# Improving a nanobody against an ACT domain, one candidate at a time

The surface this nanobody covers is a mixed one. Greasy side chains on the target's strands offer a place to bury nonpolar groups, while polar and charged residues on neighboring strands and loops ask for hydrogen bonds and opposite charges. The target is an ACT domain-containing protein from Anaerosphaera. Every structure here is modelled, and every verdict is a predicted change in binding, not a laboratory measurement.

Target sequence: MVKQLTVFIENKPGSLHKVTEILGKNNINTVTFSLADTTDFGLLRMIVSDPERARECLKGELISTHLNDVIVVQTDRTSESMFKLVSACKDYNIQYMYVWSSRGEATGVVLKVTEGEEAEKLLKDLGFKVLNEKEAYLL

Starting nanobody sequence: QVQLVESGGGLVQAGGSLRLSCAASGFTVKDYDMYWYRQAPGKEREWVAAIFDDTGMTEYADSVKGRFTISRDNAKNTVYLQMNSLKPEDTAVYYCYVELLGPYWGQGTQVTVSA

Numbers run sequentially along each chain, not by an antibody numbering scheme. In the starting model, the nanobody's Tyr35, Trp47, Ala50 and Phe52 pack against the target's Phe8. Around them, binder Asp53 forms a salt bridge with target Lys112, binder Arg45 pairs with target Asp40, and binder Glu99 pairs with target Arg45. Several CDR residues also meet target Gln95. Each candidate below is compared with the reference, meaning the best design so far.

## 1. L100V

The first candidate makes one substitution in CDR3, L100V, and it is expected to enhance affinity. It becomes the reference. Leu100 makes only slight contact with target Gln95; Val100 lies lightly against Ile94 and Gln95. Elsewhere, binder Glu59 now packs on target Phe8, but Asp31 and Asp53 each lose a hydrogen bond to Gln95. Val is a slightly smaller nonpolar residue, and this mixed set of contacts does not explain the gain.

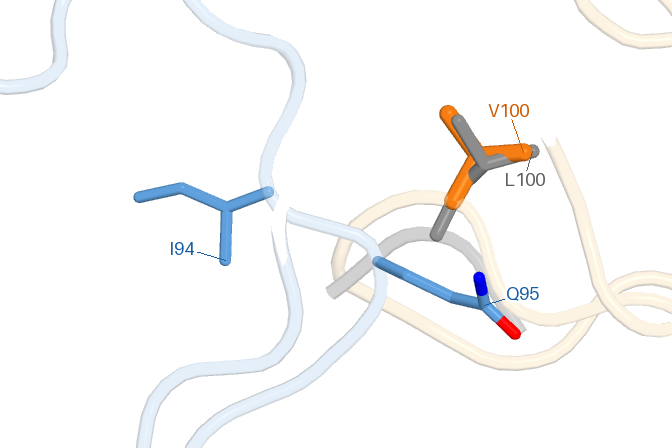
Close-up of L100V, with the old side chain gray, the new one orange, and target residues Ile94 and Gln95 blue. Throughout, dashed lines are the polar contacts of just the one model drawn; the text counts only contacts that most of the models share.

## 2. D33N

The substitution is D33N, in CDR1, and computed binding goes down sharply. The reference stays as it was. Asp33 packs on target Gln95 and hydrogen-bonds to it through its backbone. With Asn33, the model finds no dependable placement, so there are no new contacts to read. Asn is close to Asp in size but has no negative charge, so the charge probably matters here, though the contacts listed for Asp33 do not show why.

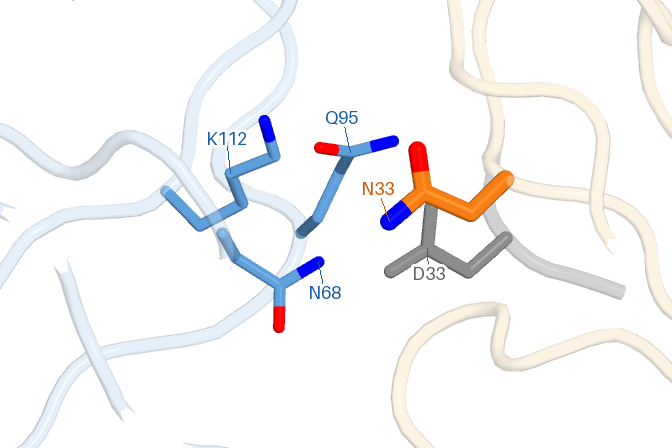
Close-up of D33N, with target residues Asn68, Gln95 and Lys112.

## 3. F52P

This candidate changes a CDR2 residue, F52P, and the modelled interface deteriorates badly. The substitution is dropped. Phe52 packs on target Phe8 and His66, at the greasy part of the surface. Pro52 leaves the complex without a trustworthy pose. Pro is smaller and has no aromatic ring, so lost aromatic packing is a likely cause.

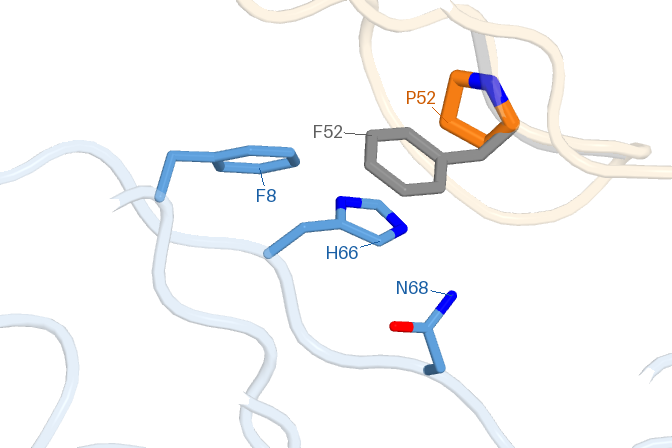
Close-up of F52P, the variant laid onto the earlier design's pose, with target residues Phe8, His66 and Asn68.

## 4. D33I

Position 33 is tested again, now with D33I, which is expected to reduce affinity greatly. The reference keeps Asp33 and its contacts with target Gln95. Ile33 gives no reliable pose. Like Asn, Ile lacks the negative charge, and it is nonpolar as well, which fits the inference that this spot favors an acid.

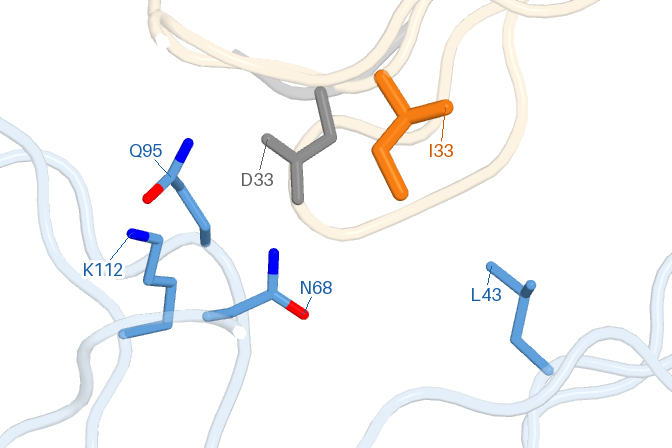
Close-up of D33I, with target residues Leu43, Asn68, Gln95 and Lys112.

## 5. Y35N and E59P

Two substitutions arrive together, Y35N in CDR1 and E59P in CDR2. The pair is expected to hurt binding severely, and neither is kept. In the reference, Tyr35 packs on target Phe8 and Leu43, and Glu59 also packs on Phe8. The new model is too uncertain to show what replaces those contacts. Asn35 is smaller and has no ring to set against the greasy patch, which may contribute, but the pair cannot be separated.

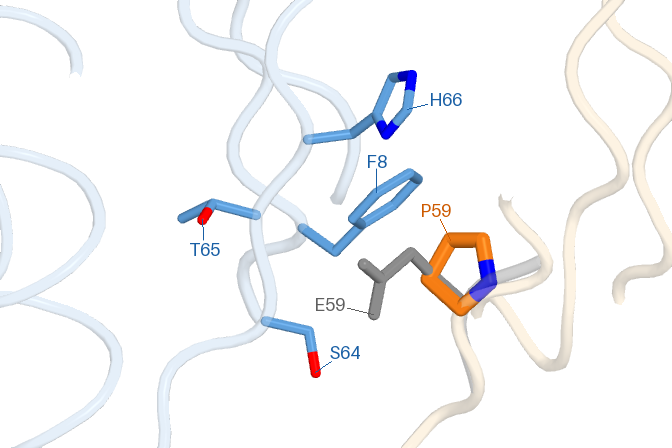
Close-up of E59P, the variant laid onto the earlier design's pose, with target residues Phe8, Ser64, Thr65 and His66.

## 6. Y97K

Here the substitution is Y97K, in CDR3, and computed binding falls a long way. The reference is unchanged. Tyr97 only grazes target Ala36, yet with Lys97 the complex loses its confident placement. So slight a contact does not explain so large a loss.

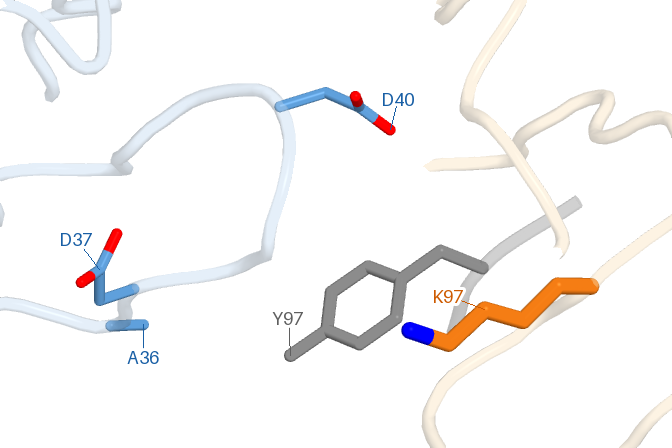
Close-up of Y97K, with target residues Ala36, Asp37 and Asp40.

## 7. F52I, D53Y, E59Y and Y97Q

This candidate combines three CDR2 substitutions, F52I, D53Y and E59Y, with Y97Q in CDR3. The modelled interface deteriorates greatly, and the set is discarded. It replaces Phe52, which packs on target Phe8 and His66; Asp53, which pairs with Lys112; Glu59, which packs on Phe8; and Tyr97, which lightly meets Ala36. No steady pose emerges. Losing the negative charge opposite Lys112 is one plausible contributor, but four simultaneous changes cannot be ranked.

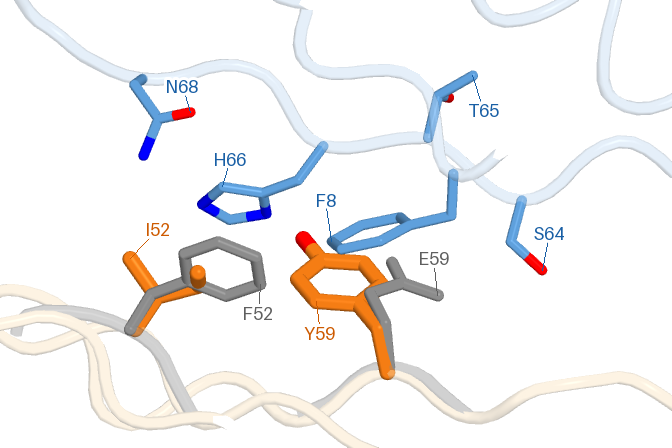
Close-up of E59Y and F52I, the variant laid onto the earlier design's pose, with target residues Phe8, Ser64, Thr65, His66 and Asn68.

## 8. Y32R, F52A, Y97F and P103D

The next set spans all three CDRs: Y32R, F52A, Y97F and P103D. It is expected to reduce affinity greatly, so the reference stands. Tyr32 packs on target Gln95 and Phe52 on Phe8 and His66, while Tyr97 and Pro103 only skim Ala36 and Asp37. None of the replacements has a dependable modelled position. Ala52 is far smaller than Phe, so lost packing may play a part, though the blame cannot be assigned.

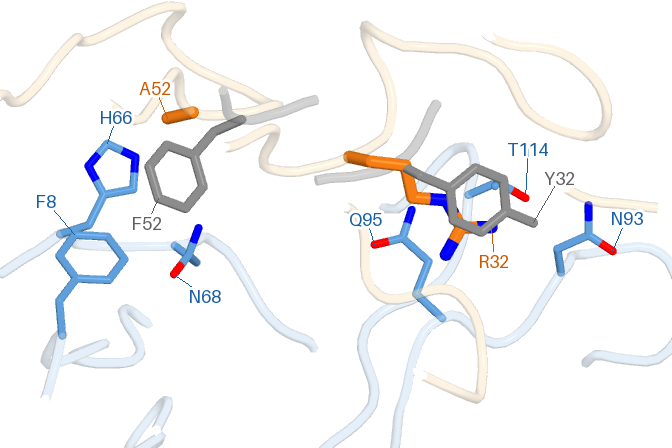
Close-up of Y32R and F52A, with target residues Phe8, His66, Asn68, Asn93, Gln95 and Thr114.

## 9. F52Y

A single substitution, F52Y, keeps the aromatic ring and adds a hydroxyl group. Even so, it is expected to hurt binding badly, and Phe52 stays. Phe52 rests on target Phe8 and His66; Tyr52 leaves the model without a credible pose. An aromatic ring alone is evidently not enough in these predictions, and the added polar group is the likely problem.

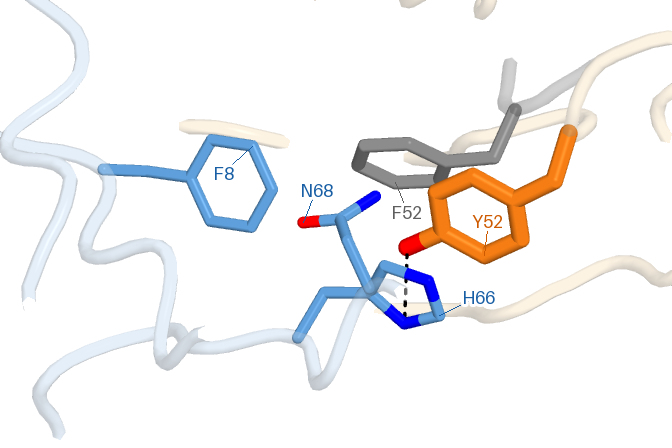
Close-up of F52Y, with target residues Phe8, His66 and Asn68.

## 10. F52L, D53N, D54T and G102L

Three CDR2 substitutions, F52L, D53N and D54T, join G102L in CDR3. Computed binding goes down steeply, and all four are set aside. The reference has Phe52 against target Phe8 and His66, Asp53 paired with Lys112, Asp54 near the like-charged Asp69, and Gly102 just touching Gln95. The new complex has no reliable arrangement. D53N removes the charge that pairs with Lys112, a possible contributor among four.

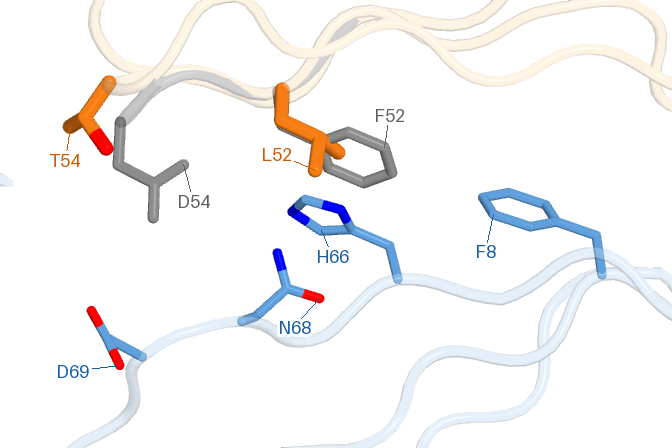
Close-up of D54T and F52L, the variant laid onto the earlier design's pose, with target residues Phe8, His66, Asn68 and Asp69.

## 11. D53Y

Now D53Y is tried alone, and it is expected to reduce affinity, plainly but not drastically. Asp53 remains in the reference. Its salt bridge with target Lys112 gives way to Tyr53 packing on Lys112 and Thr114, plus a side-chain hydrogen bond to the backbone of Val113. Binder Asp54 even takes up a salt bridge with Lys112. On contacts alone this looks like a fair trade, so they do not explain the loss.

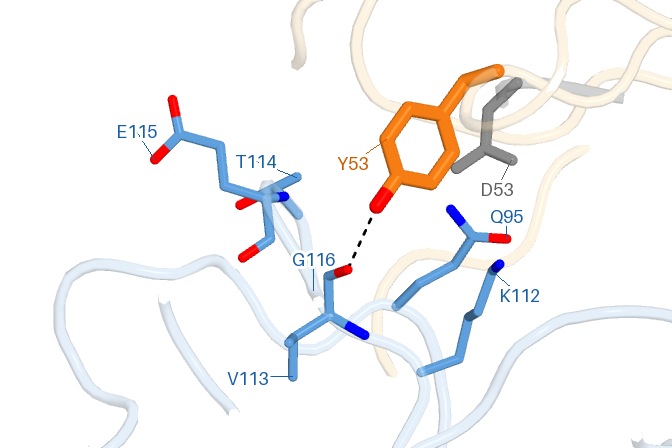
Close-up of D53Y, with target residues Gln95, Lys112, Val113, Thr114, Glu115 and Gly116.

## 12. D31K and D54P

This candidate pairs D31K in CDR1 with D54P in CDR2, and the modelled interface improves. Both substitutions enter the reference. Asp31 packs on target Thr114; Lys31 keeps that contact, adds a backbone hydrogen bond to Gln95 and forms a salt bridge with Glu115. Pro54 has no steady target contact, but Asp54's like charge near Asp69 is gone. Binder Asp33 also gains a salt bridge with Lys112, and Phe52 gains packing on Asn68, while Glu59 loses its packing on Phe8. Better charge matching is a reasonable inference, but the two changes cannot be credited separately.

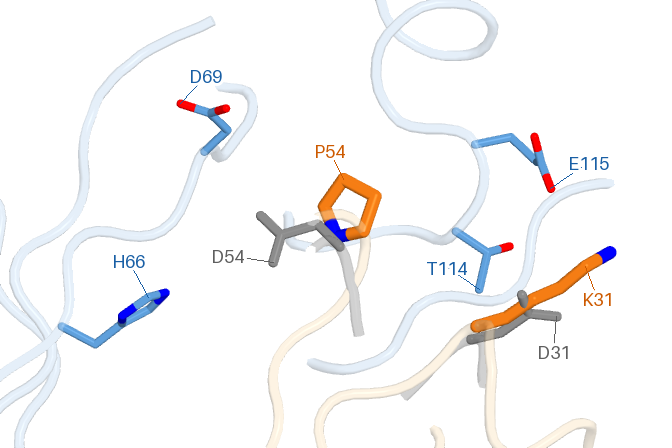
Close-up of D31K and D54P, with target residues His66, Asp69, Thr114 and Glu115.

## 13. Y32Q, P54D, T55D and L101E

Four substitutions come together: Y32Q in CDR1, P54D and T55D in CDR2, and L101E in CDR3. The set is expected to enhance affinity and becomes the new reference, with Asp54 restored. Tyr32 packs on target Gln95 and Thr114; Gln32 keeps only the Gln95 packing but adds a hydrogen bond to it. Asp54 and Asp55 have no steady contact, and Glu101 preserves Leu101's backbone hydrogen bonds with Ile94 and Gln95 and its packing on Ile94. Elsewhere, Glu44 hydrogen-bonds to target Asn11 and Glu59 again packs on Phe8, while Lys31 loses its packing on Thr114. The polar match between Gln32 and Gln95 may help, but no single change earns the credit.

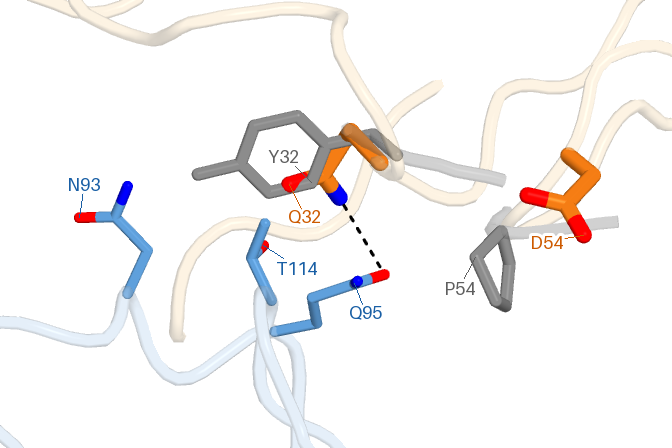
Close-up of Y32Q and P54D, with target residues Asn93, Gln95 and Thr114.

## 14. Y35E

Position 35 is now changed alone, by Y35E, and computed binding drops heavily. Tyr35 is retained. It packs on target Phe8 and Leu43, whereas Glu35 yields no convincing pose. Glu has no aromatic ring and brings a charge to a greasy patch, a likely mismatch.

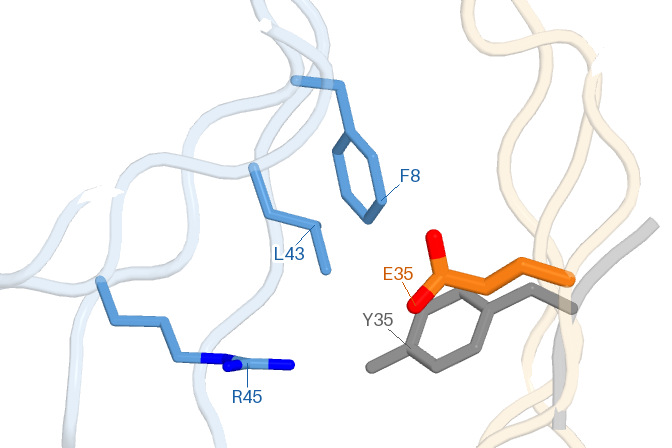
Close-up of Y35E, with target residues Phe8, Leu43 and Arg45.

## 15. F52Q

The substitution F52Q puts a polar, non-aromatic side chain in CDR2. It is expected to hurt affinity severely and is rejected. Phe52 packs on target Phe8, His66 and Asn68; with Gln52 the model cannot place the complex with confidence. Losing the nonpolar ring is the probable cause.

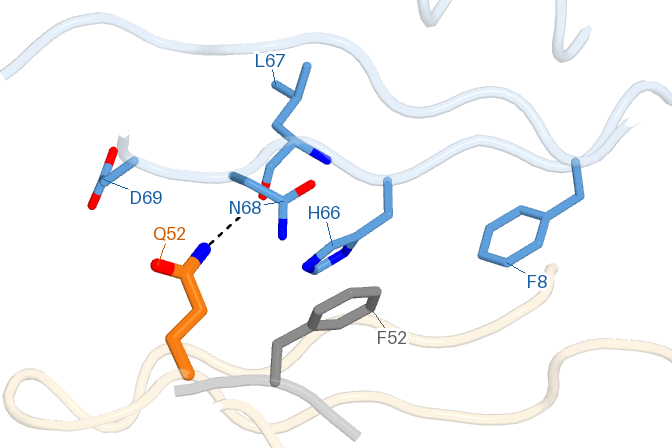
Close-up of F52Q, with target residues Phe8, His66, Leu67, Asn68 and Asp69.

## 16. Y35L and E99D

This candidate joins Y35L in CDR1 to E99D in CDR3, and together they are expected to reduce affinity greatly. The reference holds. Leu35 still packs on target Phe8 but no longer on Leu43, and Asp99 keeps Glu99's salt bridge with Arg45. Binder Asp33 loses its contacts with Gln95 in exchange for a hydrogen bond to Asn68, and Glu44 loses its hydrogen bond to Asn11. Lys31 packs on Thr114 again, and Asp54 hydrogen-bonds to His66. Leu is nonpolar but not aromatic, so the missing ring may matter, although E99D could share the blame.

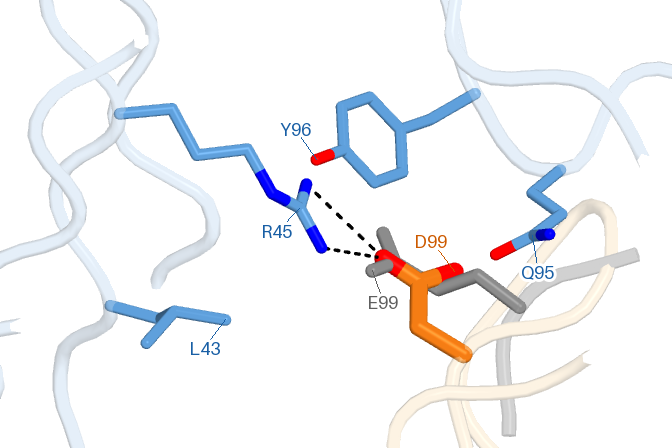
Close-up of E99D, with target residues Leu43, Arg45, Gln95 and Tyr96.

## The best design

The overall best is the design from candidate 13. It differs from the start by D31K, Y32Q, T55D, L100V and L101E, and its predicted binding is far better.

Final nanobody sequence: QVQLVESGGGLVQAGGSLRLSCAASGFTVKKQDMYWYRQAPGKEREWVAAIFDDDGMTEYADSVKGRFTISRDNAKNTVYLQMNSLKPEDTAVYYCYVEVEGPYWGQGTQVTVSA

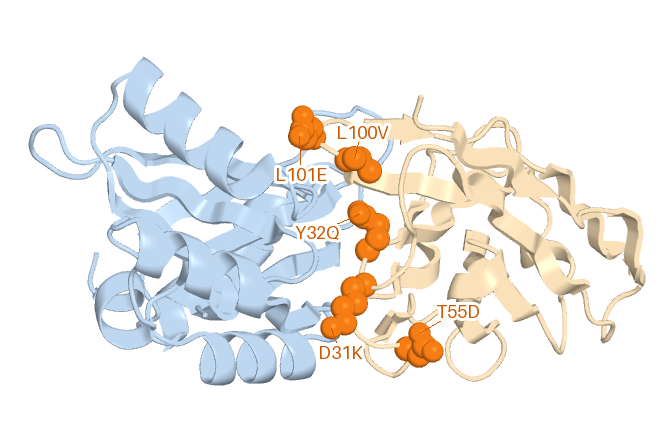
The whole final complex, target pale blue and binder pale orange, with the side chains that differ from the start as orange spheres.

## What this target wants from a binder

The predictions favor a nonpolar aromatic core facing target Phe8. Position 52 favors Phe: Pro, Tyr and Gln each fail alone, and Ile, Ala and Leu fail within larger sets. Position 35 favors Tyr: Glu fails alone, and Asn and Leu fail in pairs.

Around that core, the predictions favor charges that answer the target's own. Position 33 favors Asp, since neither Asn nor Ile is tolerated. Asp53 suits Lys112 better than Tyr does, despite Tyr's extra contacts. Lys31 opposite Glu115 and Gln32 beside Gln95 look favorable, but both arrive with other changes. Glu99 pairs with Arg45, and its shortening to Asp is untested alone.

Val100 is favored over Leu on its own evidence, while Glu101 and Asp55 are supported only as part of a group. Position 54 remains open, because both Pro and the returning Asp appear in improved sets. Tyr97 is best left in place: Lys fails there alone, for reasons the contacts do not reveal. Above all, the predictions advise against polar or smaller replacements in the aromatic core and against removing the acid at position 33.